# Fitting a minibinder to a nucleoside 2-deoxyribosyltransferase

How does a small protein cover a surface where greasy side chains, small residues and charged groups lie side by side? It has to bury the nonpolar parts without depriving the polar ones of partners. That is the problem posed by this mostly helical site on nucleoside 2-deoxyribosyltransferase from Micrococcales.

Target sequence: MRIYISGPLQGSSDLGVARDFYDELAELVTSMGHEAYVPHHSTDPVTAGGLSARTVFATDISALNSADAVIAHIGLPSTGVGAEIALSTASGRRVLGLKRQGEKGSRFAEGLITDAGGMVSEFANTTQLADAIAHWLGMPQTWFGHPSNVTPHTRAVA

Starting binder, 83 residues: SEMAEKIIEFFYEELAEFLGTDPEEVKEYFKQPGKSIDDFMEENDPPSRELGRRGERAIRRAAEELGRPPTLEEVEEFMEEFS

Every structure and outcome here comes from computational prediction, with no laboratory measurement behind it. Each candidate is made from, and compared with, the best design so far, called the incumbent. All changes are to the binder.

## 1. L51->A

Q: L51, in binder helix 4, rests against target F108. What does trimming it to alanine do?

A: The modelled interaction gets weaker, and no reliable pose emerges. Alanine probably covers the aromatic ring less well in this setting.

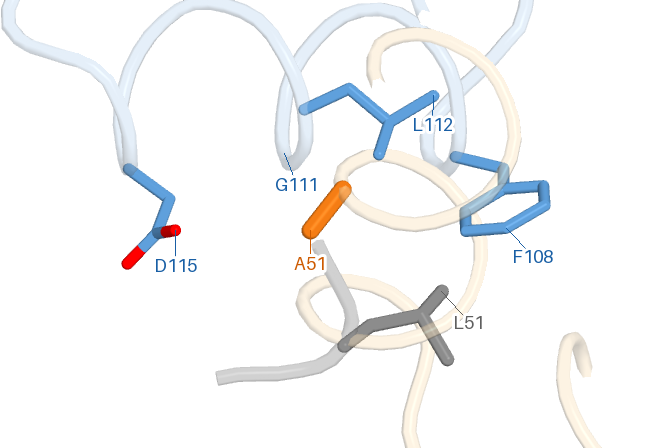
L51->A laid onto the incumbent's pose near target F108, G111 and L112, with the old side chain gray, the new one orange and target residues blue. Throughout, dashed lines are the polar contacts of just the one model drawn; a bond that most other predictions lack is treated as absent in the text.

## 2. D38->Y

Q: D38, in binder helix 3, only grazes target R107. How does tyrosine fare there?

A: The predicted interaction is far weaker, with no dependable placement. The ring may be too bulky, and losing a negative charge near arginine may add to the cost.

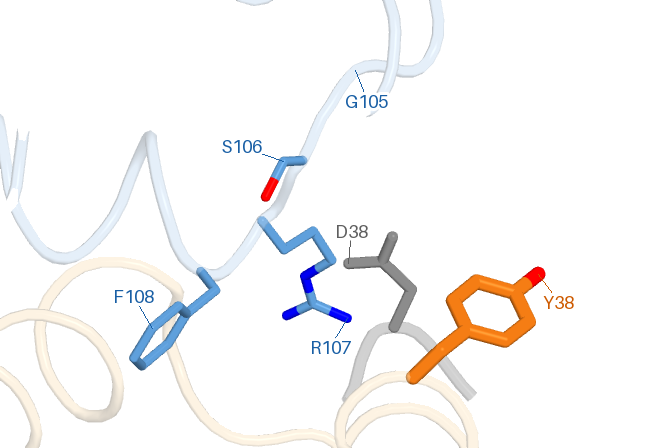
D38->Y beside target G105, S106, R107 and F108.

## 3. G52->A and L72->P

Q: G52 in binder helix 4 skims target F108, G111, L112 and D115, while L72 in helix 5 lies against target A83, E84 and L87. What if they become alanine and proline?

A: Together they weaken the modelled interaction and leave the pose uncertain. Proline, which disrupts helices, is the likelier cause, though this pair cannot establish that.

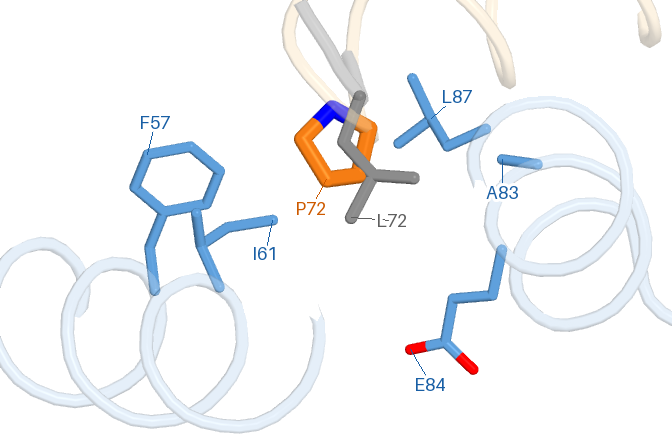
L72->P among target F57, I61, A83, E84 and L87.

## 4. E76->D

Q: E76, in binder helix 5, sits against target T79 and G80, hydrogen bonding to the threonine and to the glycine's backbone. What happens with aspartate?

A: The computed interaction weakens, without a trustworthy pose. Aspartate keeps the charge but is one carbon shorter, so reach probably matters.

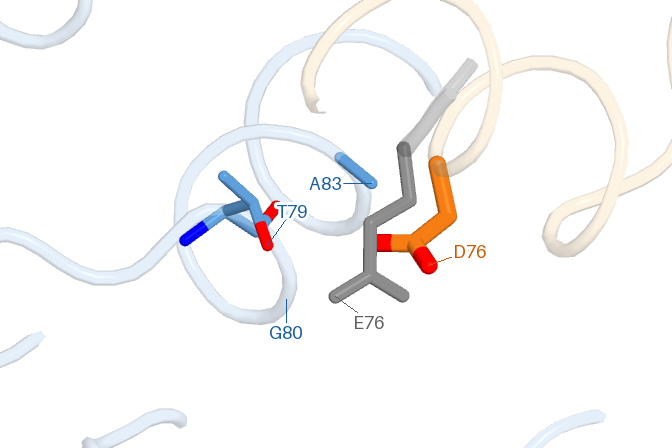
E76->D beside target T79, G80 and A83.

## 5. F11->Y

Q: F11, in binder helix 1, meets target F108. What follows when tyrosine adds a hydroxyl to the ring?

A: The result is a weaker modelled interaction and an unsettled pose. The hydroxyl may land in nonpolar surroundings with no partner.

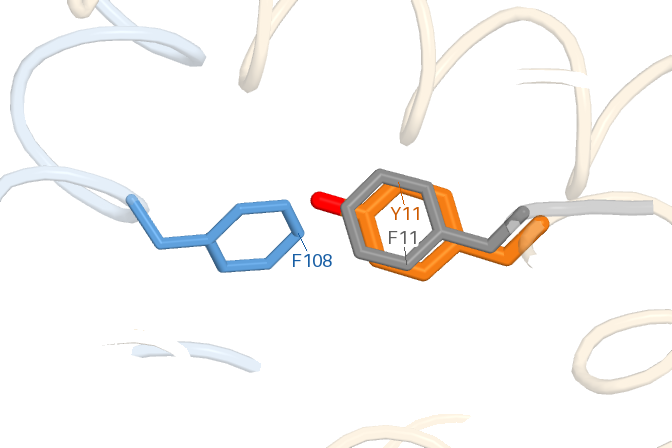
F11->Y next to target F108.

## 6. M41->Q and G52->Q

Q: M41, in binder helix 3, leans on target R107, and binder G52 lightly touches target F108, G111, L112 and D115. What does glutamine at both positions do?

A: The modelled interaction gets much weaker, and the binder cannot be placed reliably. Crowding at 52, added polarity at 41, or both could be responsible.

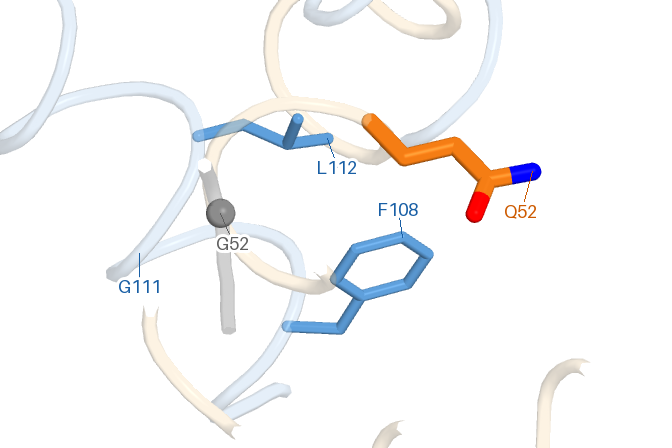
G52->Q laid onto the incumbent's pose, with target F108, G111 and L112.

## 7. M41->L and E56->Q

Q: Binder M41, against target R107, now becomes leucine. E56 in helix 4, which brushes target T89, A90, L112 and D115, becomes glutamine. How does the pair fare?

A: The modelled interaction gets far stronger, and this candidate becomes the incumbent. L41 keeps the contact with target R107. Q56 hydrogen bonds to target T89 and the backbone of A86, and nestles against A90 and L112. A likely reason is that an amide can donate a hydrogen bond to a backbone carbonyl, which a carboxylate cannot, and is not repelled by target D115. This candidate alone does not separate the two changes.

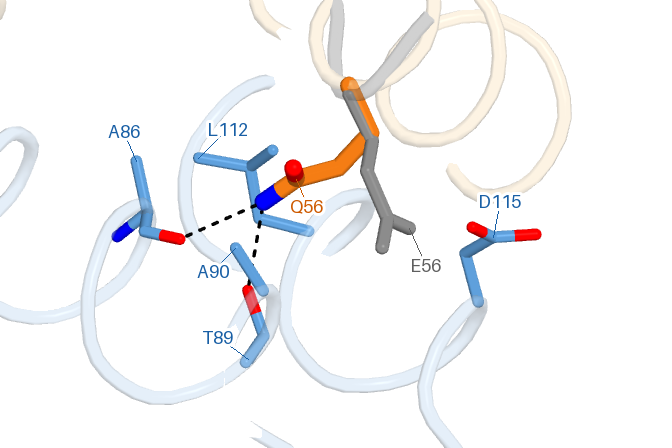
E56->Q with target A86, T89, A90, L112 and D115.

## 8. E80->T and S83->H

Q: E80 in binder helix 5 rests on target T79, which the binder's terminal S83 scarcely reaches. What comes of threonine and histidine, respectively?

A: The predicted interaction weakens. H83 now lies against target T79, while T80 nearly loses touch with it. The new contact at the chain's end may be a poor substitute for one held by a helix.

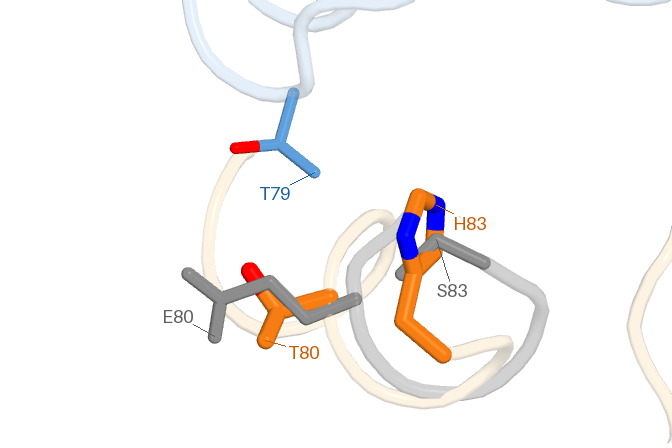
E80->T and S83->H around target T79.

## 9. S48->W and L72->H

Q: S48 in binder helix 4 hydrogen bonds to target R107, and binder L72 covers target A83, E84 and L87. What if they become tryptophan and histidine?

A: A much weaker modelled interaction follows, with no credible pose. Tryptophan removes a small hydrogen bonding group and histidine brings polarity to a largely nonpolar patch, so either could be at fault.

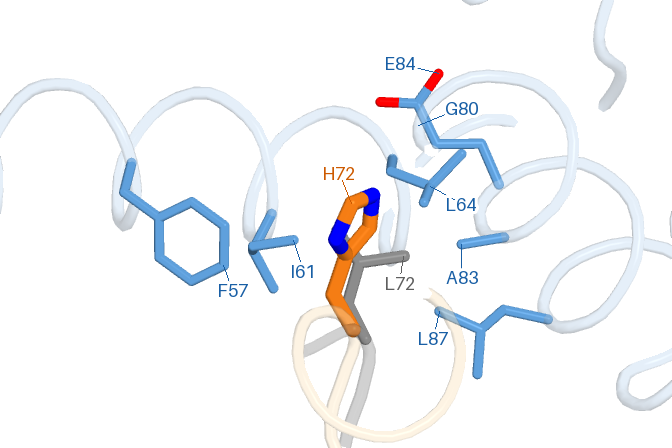
L72->H among target F57, I61, A83, E84 and L87.

## 10. S48->F

Q: What happens when binder S48, the hydrogen bond partner of target R107, changes alone to phenylalanine?

A: The computed interaction gets weaker. The ring settles against target R107 and E110, but that packing apparently does not repay the loss of serine's hydrogen bond.

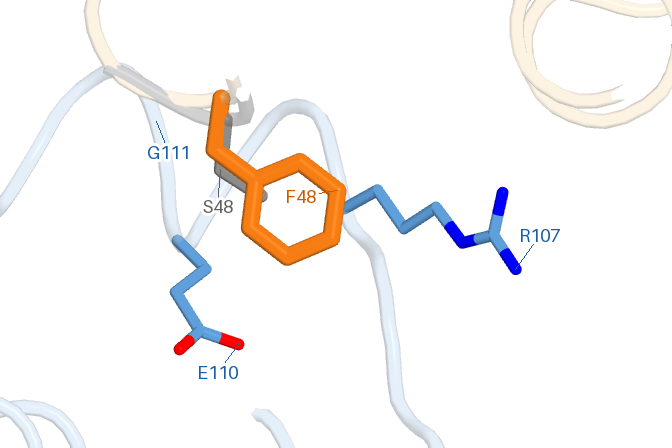
S48->F beside target R107, E110 and G111.

## 11. G52->K

Q: Binder G52 makes glancing contact with target F108, G111, L112 and D115. What does lysine do near that aspartate?

A: The modelled interaction weakens sharply, and the pose is unresolved. Any attraction to target D115 is probably outweighed by a lack of room.

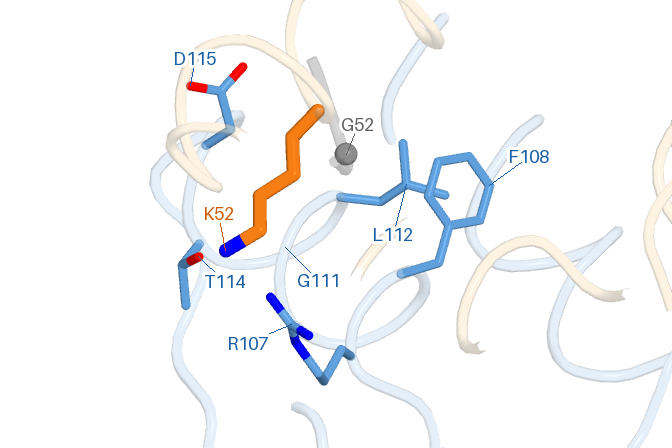
G52->K facing target F108, G111, L112 and D115.

## 12. L41->M

Q: The incumbent's L41 lies against target R107. What does returning to methionine do?

A: The modelled interaction gets stronger, and M41 is carried forward. It touches the same arginine, so the contacts do not explain the gain. The new incumbent differs from the start only by E56->Q, which therefore earns the credit for candidate 7.

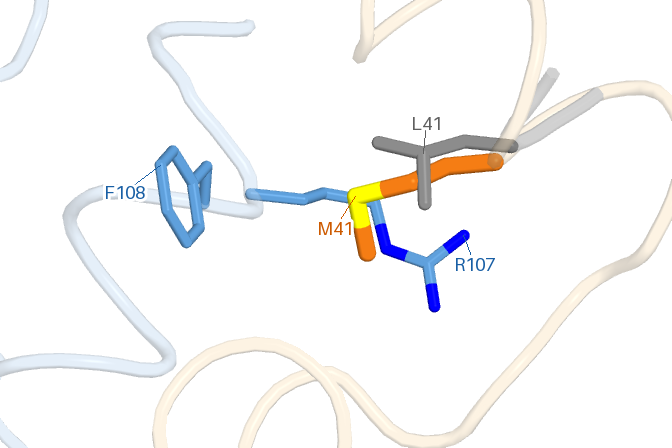
L41->M beside target R107 and F108.

## 13. L51->A

Q: Binder L51 still rests on target F108. How does alanine fare now that the binder has Q56?

A: The predicted interaction is far weaker, with no reliable pose. As in candidate 1, lost packing around the target's ring is a plausible cause.

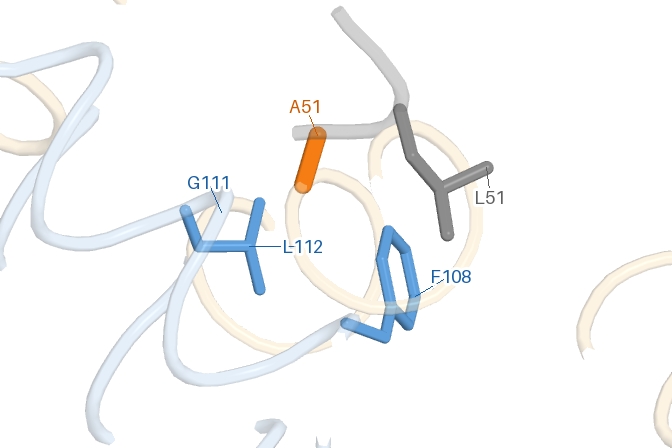
L51->A laid onto the incumbent's pose, with target F108, G111 and L112.

## 14. G52->I and F78->W

Q: Binder G52 skims target F108, G111, L112 and D115, and F78 in helix 5 meets target F108. What do isoleucine and tryptophan do in their places?

A: They greatly weaken the modelled interaction, leaving the placement uncertain. Both add bulk near target F108. Crowding at 52 would agree with the lysine result, but tryptophan's share is unknown.

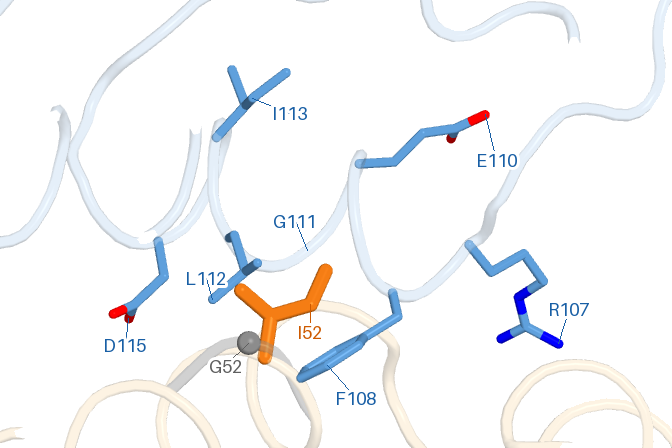
G52->I laid onto the incumbent's pose, near target F108, G111, L112 and D115.

## 15. G52->A

Q: What if binder G52, in light contact with those same four target residues, gains just a methyl group?

A: The computed interaction stays about the same, so the incumbent keeps glycine. A52 fits against target G111 and L112. Elsewhere, binder D38 gains hydrogen bonds to target S106 and the F108 backbone, while binder F78 loses contact with target F108. These shifts may cancel. A methyl seems to fit, which adds to the suspicion of proline in candidate 3.

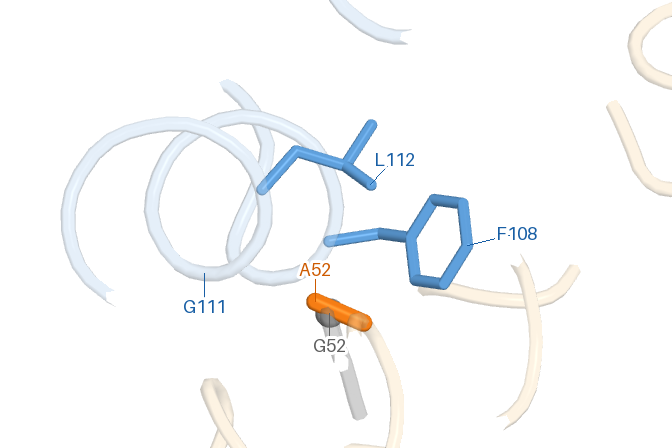
G52->A with target F108, G111 and L112.

## 16. P46->V and L51->A

Q: P46, in a binder loop, hydrogen bonds through its backbone to target R107, and binder L51 lies on target F108. What happens when they become valine and alanine?

A: The modelled interaction gets stronger, and both changes are kept. V46 retains the backbone bond, and A51 still meets target F108. Binder D38 gains packing against target S106 and R107 and a hydrogen bond to the F108 backbone. Binder D45 loses its salt bridge to target R107, and binder F78 its contact with target F108.

Only P46->V distinguishes this from candidate 13, so valine makes the difference when alanine occupies 51. Removing proline's constraint may let the loop and neighboring helices settle around the smaller side chain. Valine's effect alongside L51 is untested.

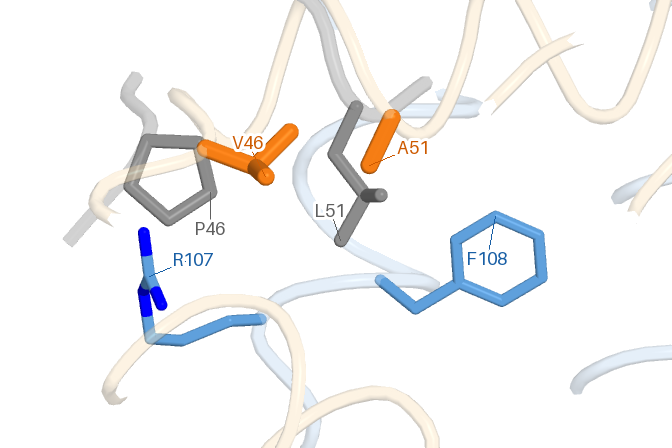
P46->V and L51->A near target R107 and F108.

## What this target wants

The best design overall is candidate 16, carrying P46->V, L51->A and E56->Q. Its modelled interaction is far stronger than the start's, and its interface is predicted with confidence.

Final sequence: SEMAEKIIEFFYEELAEFLGTDPEEVKEYFKQPGKSIDDFMEENDVPSREAGRRGQRAIRRAAEELGRPPTLEEVEEFMEEFS

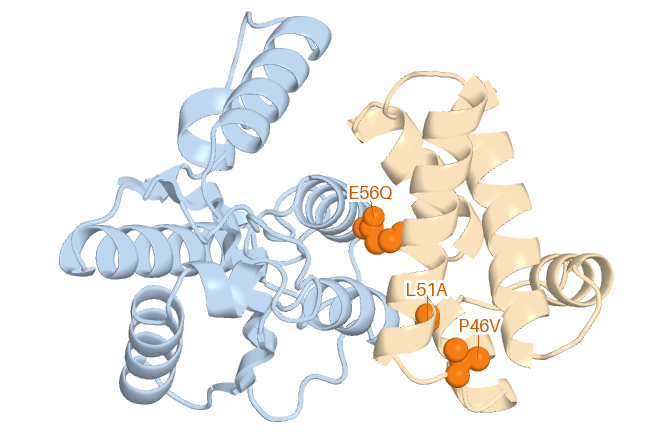
The whole final complex, with the target pale blue, the binder pale orange and side chains that differ from the start as orange spheres.

The predictions most clearly favor a neutral amide at binder position 56, able to hydrogen bond to target T89 and the A86 backbone.

Around target F108, they favor a nonpolar cradle, here binder F11, I37, M41, A51 and M79, with methionine preferred to leucine at 41. Target R107 and the adjoining backbone take hydrogen bonds from binder D38, S48 and the backbone at 46. Binder R49 and R53 lie against target D115.

Along binder helix 5, the favored design keeps nonpolar L72 and V75 over target A83 and L87, and a glutamate at 76 long enough to reach target T79 and G80.

The predictions disfavor aromatic rings at binder 38 and 48, tyrosine at 11, and large side chains at 52, where glycine or alanine fits. Proline or histidine at 72 and threonine at 80 are suspect, though seen only in paired changes. Alanine at 51 is favored only alongside V46, so those two changes are best carried together.